The target is a tetratricopeptide repeat protein from Streptomyces.

Target sequence, possibly a single domain: MLSRHNLASALARQGEHAEAARLLQQALDDHARVLGVTHPHTLASRDSLGLALDAMGEHAEAVRLHRQTLDDRIRVLGSNHPATSTSRHILASALARMGEREEAVRLATTDPR

Starting antibody Fv, with VH and VL each numbered sequentially: VH: QVQLQESGPGLVAPSQSLSITCTVSGFSLTSYRVNWVRQPPGKGLEWLGMIGSDGDTNYNSALKSRLSISKDNSKSQVFLKMNSLHTDDTARYYCARGFRGAMNYWGQGTTVTVSS VL: DIVLTQSPASLSASVGETVTITCRASGNLKDMVAWYQQKQGKSPQLLVYYADKLADGVPSRFSGSGSGTQYSLKINSLQPDDFGSYYCQHKSNTFTFGGGTKLEIK

Folding the sequences together gives this model.
């Protein structure tokens, strides 16, 4: 599970985003089955999958995954947790690339300090 | 709901050019890639090319010199142009939405006959 | 360029049987493989992506498997509605389709 995630990161750095996304989907499925849907490693795999999909130009798919992760982190960790803040910024960046700039700005300005 | 629909000329003479329009709804062309695929009568599927969310294009290497794919994001339209037609270009032409290295929504296709 | 060879080119099977269609490649596909069903006169429909992931709405009697240069689509408990043609597809920088397999129900 972790080694598959590390290989996917290396592939993404080489520009092999489609293969990275495939490996990250496998890691996500395995983490969800073994550790649970909202486990930190499962959520990290979903983050990485969304980033890989976004790099492939699958922006709507990436946004959907990042919304799910934000919702899960709010529920598990609370709105003010640093990991929840990271999820807001990731989602805001994906929305901006998709042209949803008003929502992206609202998310970026919601981050507590 | 996701839909794609091809509109083409039906009949075209050899040596002329083919222009087909794919009109999409239910998704944004800034969010998904669109592929062009053709199928000659009684034969298999042949990928022609694609246009990405950022407007990047890629083509079947055997056909690249005759193909051009473009789009208008605001009109939700993707365009296929093929030059120097032969009778072997007679086929049903499809547009299809990209999805994780595959194509998950297809238009009905439009038949183009290349004949004198 | 990678070449995909499907086998068999055609086959006949009875309702309730299990069939397997194979896609062999001239190079490593890295599990970037999809399978499509095309019924007579209709558009192709996605069955499997990433070699073994079912697309939404596809019955679980369809499954994909394989690695490297050989991939398979398995159809358990054939239904009358499963007849038609099946295509494998690989994606790299470009896309390539297999030649197709025509499945006829006895």
């Amino acid at each position: 599970m972790l080694s598959r995630h590390n290989l996917a990161s290396a592939l993404a750095r080489q520009g092999e985003h489609a293969e990275a996304a495939r490996l990250l989907q496998q890691a996500l499925d395995d983490h969800a089955r073994v550790l649970g849907v909202t486990h930190p490693h499962t959520l990290a795999s979903r983050d990485s999958l969304g980033l890989a999909l976004d790099a492939m130009g699958e922006h709507a798919e990436a946004v959907r995954l990042h919304r799910q992760t934000l919702d899960d982190r709010i529920r598990v960790l609370g709105s003010n947790h640093p990991a929840t803040s990271t999820s807001r910024h990731i989602l805001a960046s994906a929305l901006a690339r998709m042209g949803e700039r008003e929502e992206a700005v609202r998310l970026a300005t919601t981050d507590p300090r | 709901q996701v839909q794609l629909q091809e509109s083409g000329p039906g009949l075209v003479a050899p040596s002329q050019s083919l222009s087909i329009t794919c009109t999409v709804s239910g998704f944004s062309l800034t969010s998904y890639r669109v592929n062009w695929v053709r199928q000659p009568p009684g034969k298999g599927l042949e990928w022609l090319g694609m246009i990405g969310s950022d407007g990047d294009t890629n083509y079947n290497s055997a056909l690249k010199s005759r193909l051009s794919i473009s789009k208008d994001n605001s009109k939700s339209q993707v365009f296929l142009k093929m030059n120097s037609l032969h009778t072997d270009d007679t086929a049903r032409y499809y547009c299809a939405r990209g999805f994780r290295g595959a194509m998950n929504y297809w238009g009905q296709g439009t038949t183009v006959t290349v004949s004198s | 360029d990678i070449v995909l060879t499907q086998s068999p080119a055609s086959l006949s099977a009875s309702v309730g049987e299990t069939v397997t269609i194979t896609c062999r490649a001239s190079g490593n596909l890295k599990d970037m493989v999809a399978w499509y069903q095309q019924k007579q006169g209709k558009s192709p429909q996605l069955l499997v992506y990433y070699a073994d992931k079912l697309a939404d709405g596809v019955p679980s009697r369809f499954s994909g498997s394989g690695s490297g240069t050989q991939y398979s689509l398995k159809i358990n408990s054939l239904q009358p509605d499963d007849f038609g043609s099946y295509y494998c597809q690989h994606k790299s920088n470009t896309f390539t389709f297999g030649g197709g397999t025509k499945l006829e129900i006895k």

The structures and binding effects described here may be plausible, but all are computed predictions, not measurements.

## Step 1: VL 50

The mutation is Y to W at VL position 50, in CDR-L2, where tyrosine lies against the target's helical A21, R22 and Q25. Once it is made, the predicted interaction is strengthened, and VL W50 enters the parent sequence.

Tryptophan covers the same residues, perhaps more fully with its larger ring. The gain comes despite lost contacts from VH S31, VH Y32 and VL K30 to target H59, E61 and R22, respectively.

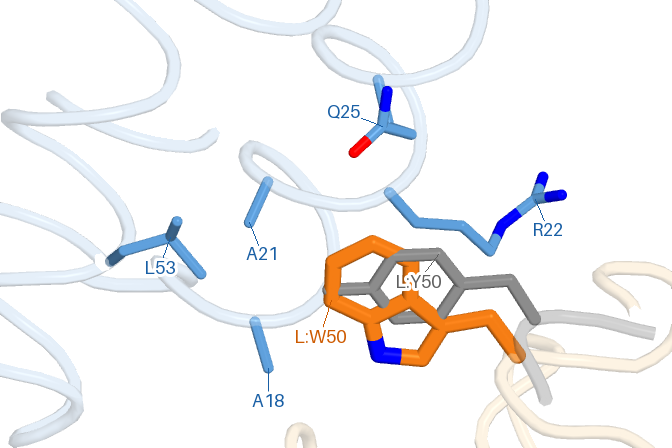
Y to W at VL position 50, with the old side chain gray, the new one orange, and target A18, A21, R22, Q25 and L53 blue. Each close-up shows one of several predicted models, with close polar atoms joined by dashes; the description keeps to bonds found in a majority of the models.

## Step 2: VL 31

D to W at VL position 31, in CDR-L1, replaces an aspartate that rests against target R22 and forms a salt bridge with it. Predicted binding is about unchanged, and the parent sequence stays.

Tryptophan still meets target R22, without charge pairing, while VH F99 loses contact with target E61. This salt bridge appears dispensable.

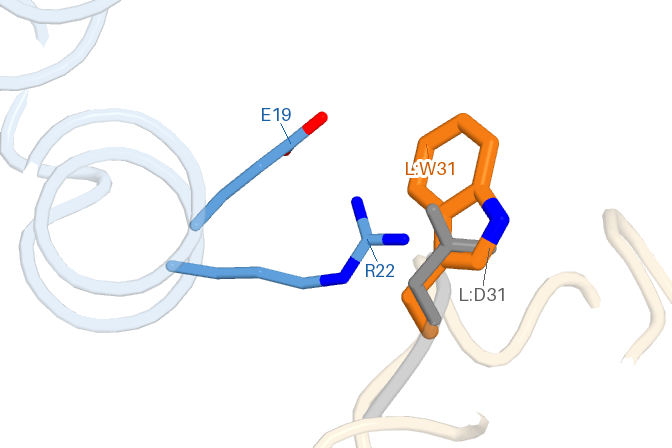
D to W at VL position 31, with target E19 and R22.

## Step 3: VL 30

K to L at VL position 30, in CDR-L1, replaces a lysine that only grazes target E16 and E19. Modelled binding is far worse than that of the parent sequence, so lysine stays.

The variant cannot be placed reliably on the target. Such light contacts hardly explain the drop, though attraction between lysine and the glutamates could act at a distance.

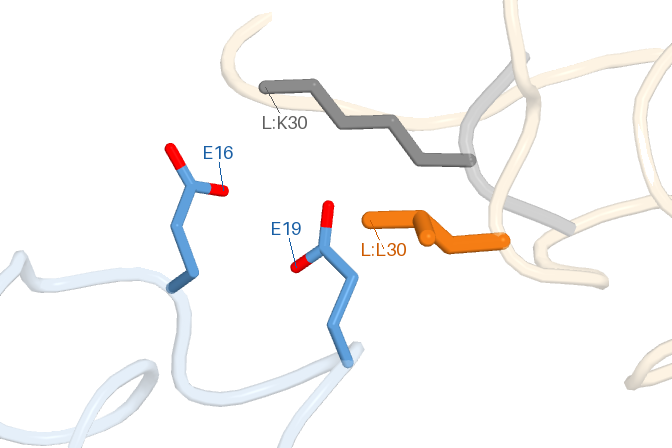
K to L at VL position 30, with target E16 and E19.

## Step 4: VL 53

K to R at VL position 53, in CDR-L2, changes a lysine now in marginal contact with target Q25, Q26 and D29. The variant is predicted to be an improved binder and becomes the parent sequence.

Arginine lies along target Q25 and forms a salt bridge with D29. Its longer reach and broad guanidinium group probably help it engage both.

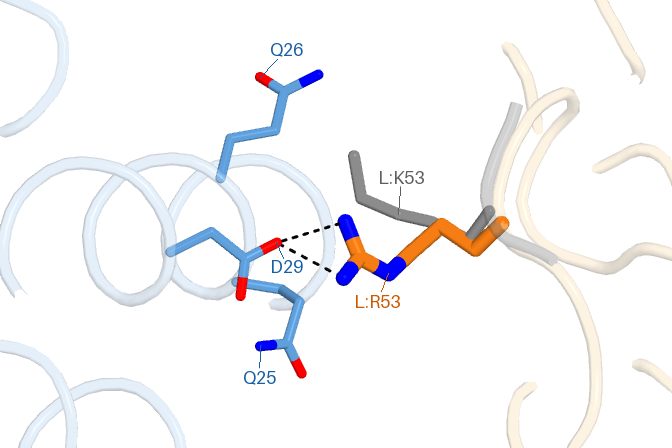
K to R at VL position 53, with target Q25, Q26 and D29.

## Step 5: VH 100

R to Q at VH position 100 alters CDR-H3. The arginine hydrogen-bonds to target Q25, leans on L53, forms a salt bridge with E61 and bonds through its backbone to E58, while sitting near the target's like-charged R64. The modelled interaction loses much of its strength, and the mutation is dropped.

No dependable binding geometry emerges. Losing the positive charge plausibly outweighs any relief of repulsion from target R64.

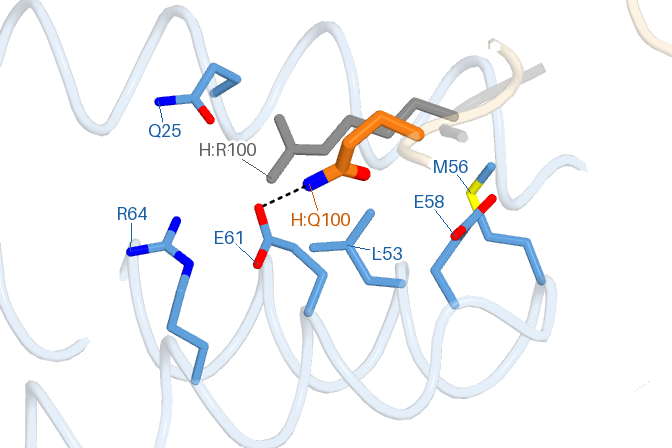
R to Q at VH position 100, with target Q25, L53, E58, E61 and R64.

## Step 6: VL 52

D to Q at VL position 52, in CDR-L2, replaces an aspartate that now forms a salt bridge with target R22. The variant is expected to bind less strongly and is set aside.

Glutamine only brushes target R22 and Q26. Contacts from VL K30 to target E19 and VL M32 to target R22 disappear, as does VL W50's backbone hydrogen bond to R22. The acid may hold that arginine in place for its neighbours.

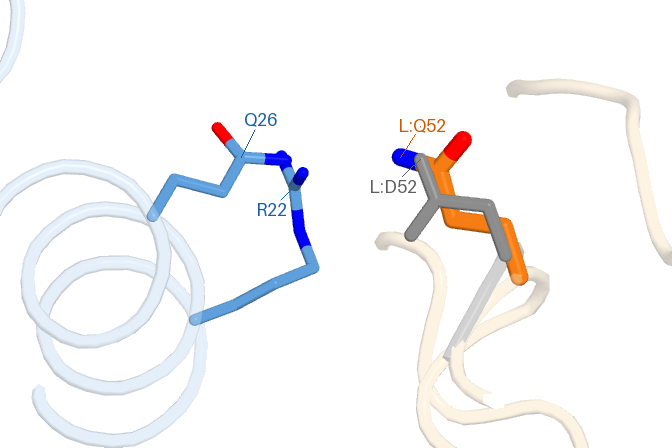
D to Q at VL position 52, with target R22 and Q26.

## Step 7: VL 30

K to Y at VL position 30 replaces a lysine that now rests against target E19. With this mutation, the predicted interaction is severely undermined, and the parent sequence stays.

The bound arrangement is uncertain. An aromatic ring seems no better a substitute for the charge than leucine.

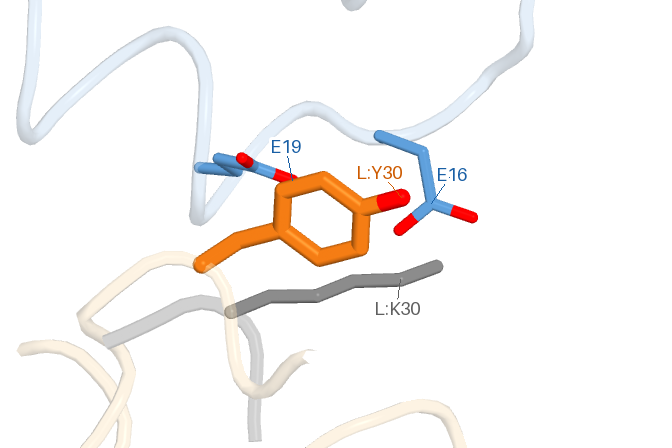
K to Y at VL position 30, with target E16 and E19.

## Step 8: VL 52

D to W at VL position 52 exchanges the aspartate paired with target R22 for a large ring. Computed binding is weakened relative to the parent sequence, which is retained.

Tryptophan skims target R22 and Q26, and R22 again loses its contact with VL M32 and its bond to the VL W50 backbone. Similar losses from such different replacements point to the missing negative charge.

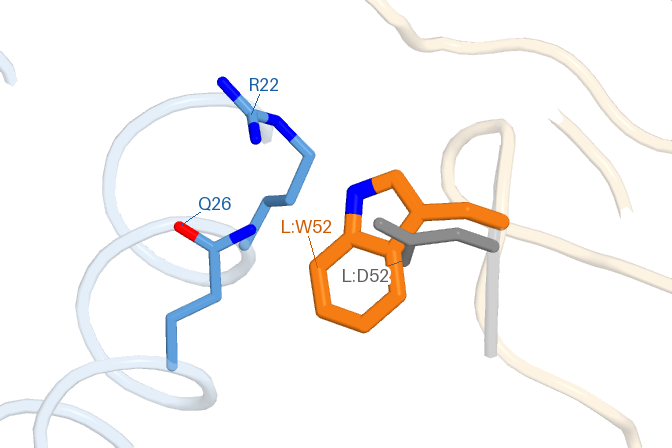
D to W at VL position 52, with target R22 and Q26.

## Step 9: VH 99

F to L at VH position 99, in CDR-H3, replaces a ring lying against target E61. Predicted binding is roughly on par with that of the parent sequence, which keeps phenylalanine.

Leucine makes the same contact, suggesting that aromaticity is unnecessary here.

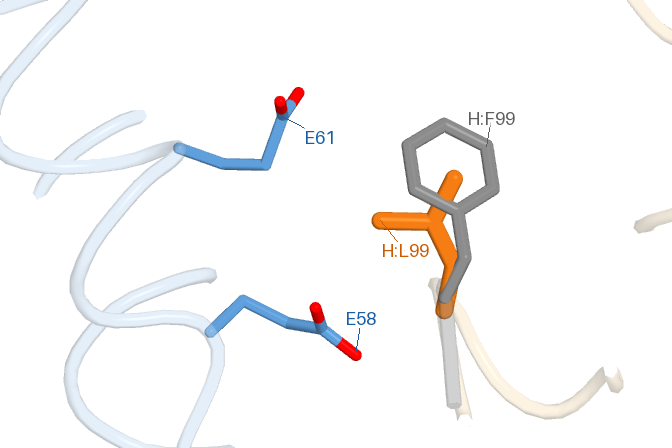
F to L at VH position 99, with target E58 and E61.

## Step 10: VL 30 and 53

K to L at VL position 30 comes with R to G at VL position 53. The lysine touches target E19, while the arginine meets target Q25 and pairs with D29. The variant is modelled as a badly compromised binder and is dropped.

No trustworthy complex is obtained. The leucine alone causes a large predicted loss in step 3, so glycine's share is unknown.

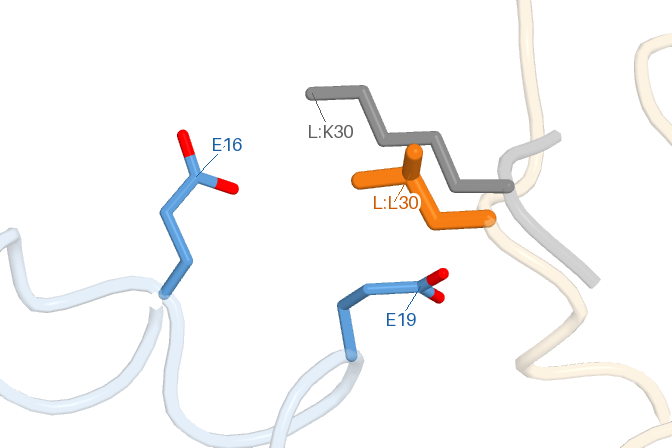
K to L at VL position 30, with target E16 and E19.

## Step 11: VL 53

R to H at VL position 53 replaces the arginine spanning target Q25 and D29. The computed interaction loses a great deal of strength against the parent sequence, so arginine remains.

The variant's placement is unresolved. Histidine, shorter and mostly neutral, probably cannot sustain the salt bridge to target D29.

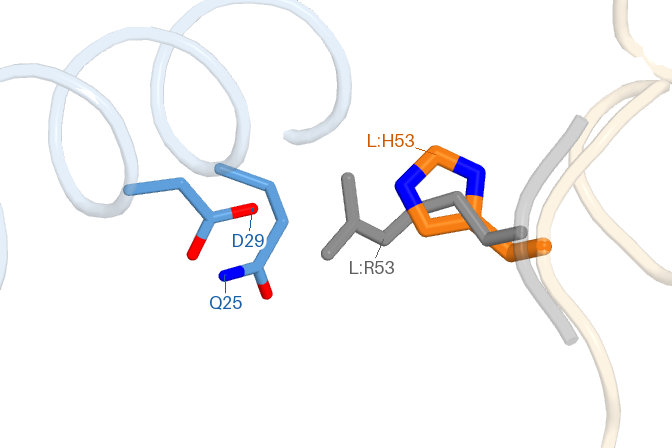
R to H at VL position 53, with target Q25 and D29.

## Step 12: VL 31

D to T at VL position 31 changes the CDR-L1 aspartate paired with target R22. The variant is expected to bind about as strongly as the parent sequence and is not adopted.

Threonine touches target R22 without a salt bridge, as tryptophan does. Contact alone seems sufficient here, unlike at VL position 52.

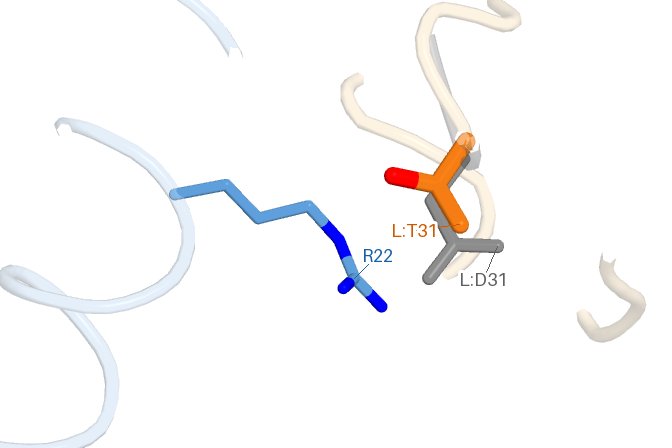
D to T at VL position 31, with target R22.

## Step 13: VH 100

R to V at VH position 100 replaces the arginine engaging target Q25, L53, E58 and E61. Once valine is in place, the predicted interaction is undermined, and the parent sequence stands.

Valine keeps the backbone hydrogen bond to target E58 and nestles against that residue. The lost contacts with target Q25, L53 and E61 likely account for the decline.

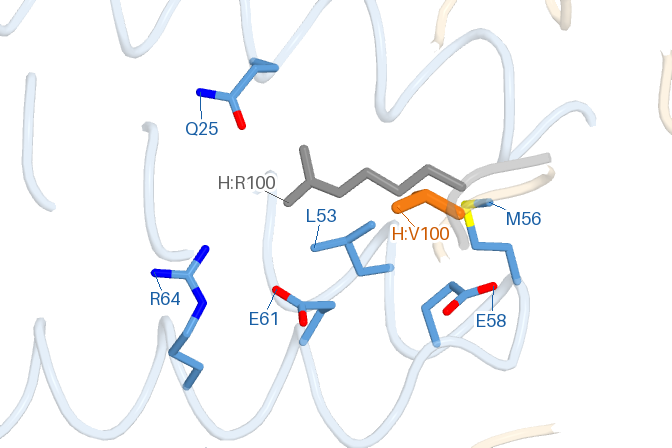
R to V at VH position 100, with target Q25, L53, E58 and E61.

## Step 14: VL 30 and 50

K to Y at VL position 30 accompanies W to Y at VL position 50. The lysine contacts target E19; the tryptophan covers target A21, R22 and Q25, with a backbone hydrogen bond to R22. Predicted binding is greatly weakened, and neither mutation is kept.

New contacts cannot be assigned reliably. Tyrosine at VL position 30 could explain the drop alone, as in step 7, although undoing step 1 may contribute.

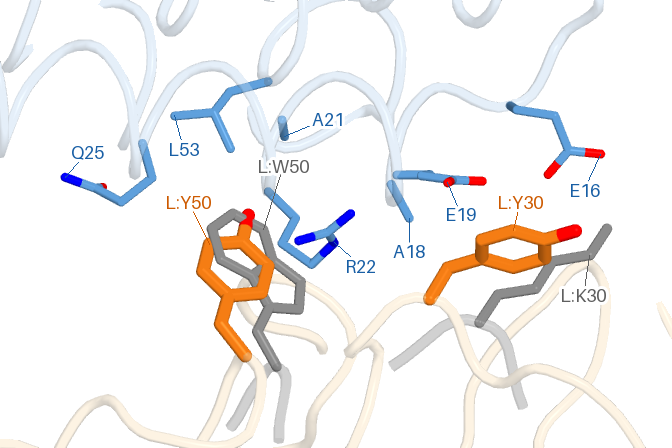
K to Y at VL position 30 and W to Y at VL position 50, with target E16, E19, A21, R22 and Q25.

## Step 15: VL 30

K to N at VL position 30 substitutes a neutral amide for the lysine beside target E19. Modelled binding is far worse than that of the parent sequence, which stays.

Asparagine makes only glancing contact with target E16, and VL M32 comes away from target R22. Polarity apparently cannot replace lysine's length and charge.

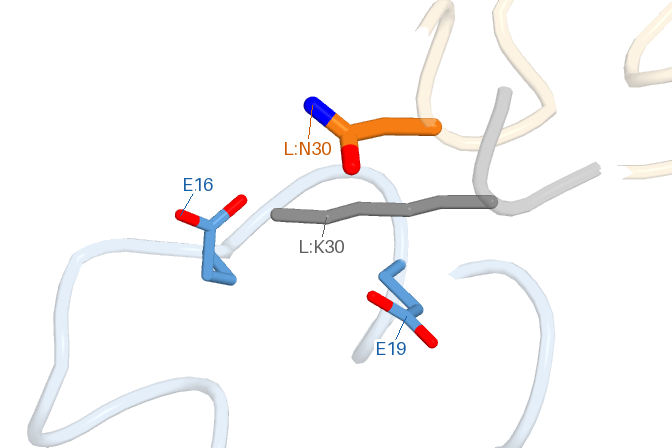
K to N at VL position 30, with target E16 and E19.

## Step 16: VH 31

S to L at VH position 31, in CDR-H1, enlarges a residue touching target M98. The variant is predicted to be roughly equivalent to the parent sequence and is not carried forward.

Leucine reaches target A60 as well as M98, but the added nonpolar contact seems to bring little.

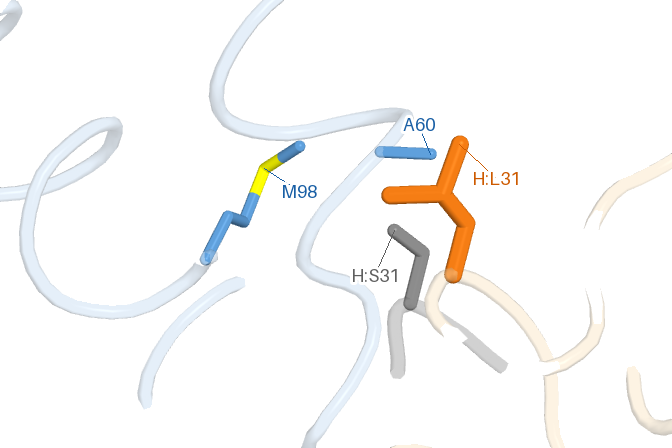
S to L at VH position 31, with target A60 and M98.

## Step 17: VH 100

R to H at VH position 100 changes the arginine contacting target Q25, L53, E58 and E61. The modelled interaction loses strength, so arginine is retained.

Histidine touches target L53 and hydrogen-bonds to E58 through both backbone and side chain. VH S31 gains contacts with target H59 and A60, and VH Y32 bonds to target E61. These apparently cannot offset losing arginine's salt bridge and its hydrogen bond to target Q25.

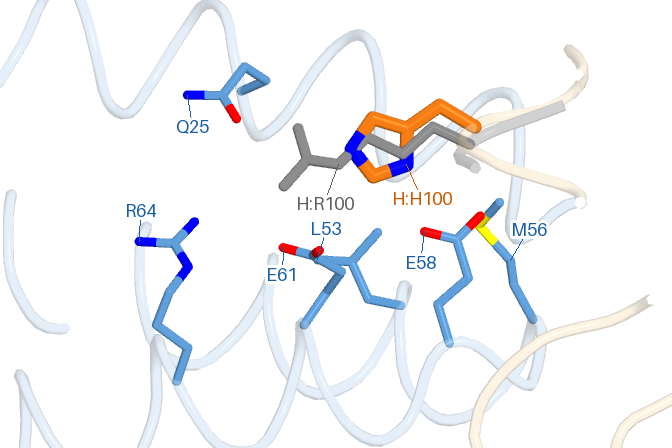
R to H at VH position 100, with target Q25, L53, E58 and E61.

## Step 18: VH 31 and VL 31

S to G at VH position 31 comes with D to E at VL position 31. The serine touches target M98, and the aspartate pairs with target R22. The variant is expected to bind more strongly, and both mutations enter the parent sequence.

Glycine forms a backbone-to-backbone hydrogen bond with target A60, and VH Y32 gains a hydrogen bond to target E61. The new glutamate contacts target R22 without a salt bridge. Glycine's flexibility may let CDR-H1 settle closer, but neither mutation is tested alone, so neither can be credited.

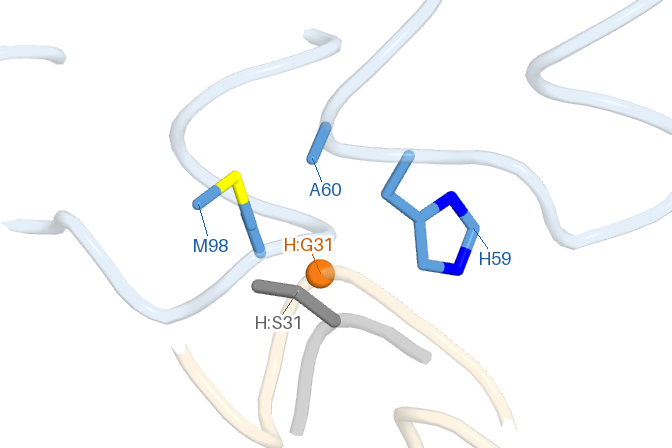
S to G at VH position 31, with target H59, A60 and M98.

## The resulting design

The best design carries VH G31 with VL E31, W50 and R53. It is predicted to bind far better than the starting Fv, through a confidently modelled interface.

Final sequence: VH: QVQLQESGPGLVAPSQSLSITCTVSGFSLTGYRVNWVRQPPGKGLEWLGMIGSDGDTNYNSALKSRLSISKDNSKSQVFLKMNSLHTDDTARYYCARGFRGAMNYWGQGTTVTVSS VL: DIVLTQSPASLSASVGETVTITCRASGNLKEMVAWYQQKQGKSPQLLVYWADRLADGVPSRFSGSGSGTQYSLKINSLQPDDFGSYYCQHKSNTFTFGGGTKLEIK

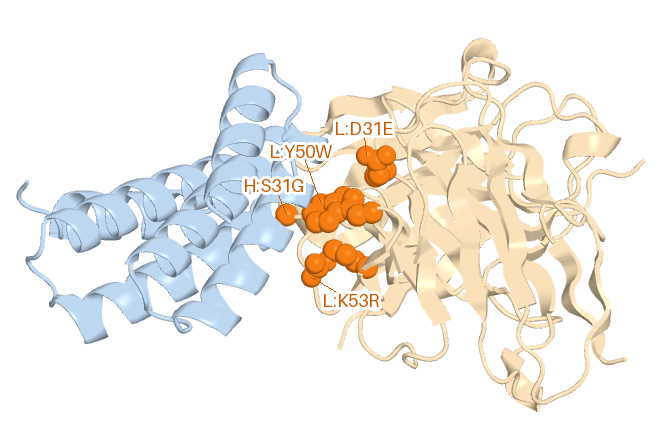
The final complex, with the target pale blue, the binder pale orange and side chains that differ from the start as orange spheres.

## What this target wants

The predictions favor matched charges at particular sites. VH R100 pairs with target E61 while reaching Q25 and L53. VL K30 sits by target E19, VL D52 pairs with target R22, and VL R53 with target D29. At VL position 50, tryptophan is preferred to tyrosine over target A21, R22 and Q25.

There is more freedom at VL position 31, where varied side chains maintain contact with target R22, and at VH position 99, where leucine can stand in for phenylalanine. VH position 31 accepts serine or leucine, with glycine favored in combination with VL E31.

The predictions argue against neutral replacements at VH position 100 and VL positions 30, 52 and 53. None of those tried, whether bulky, nonpolar or polar, preserves predicted binding.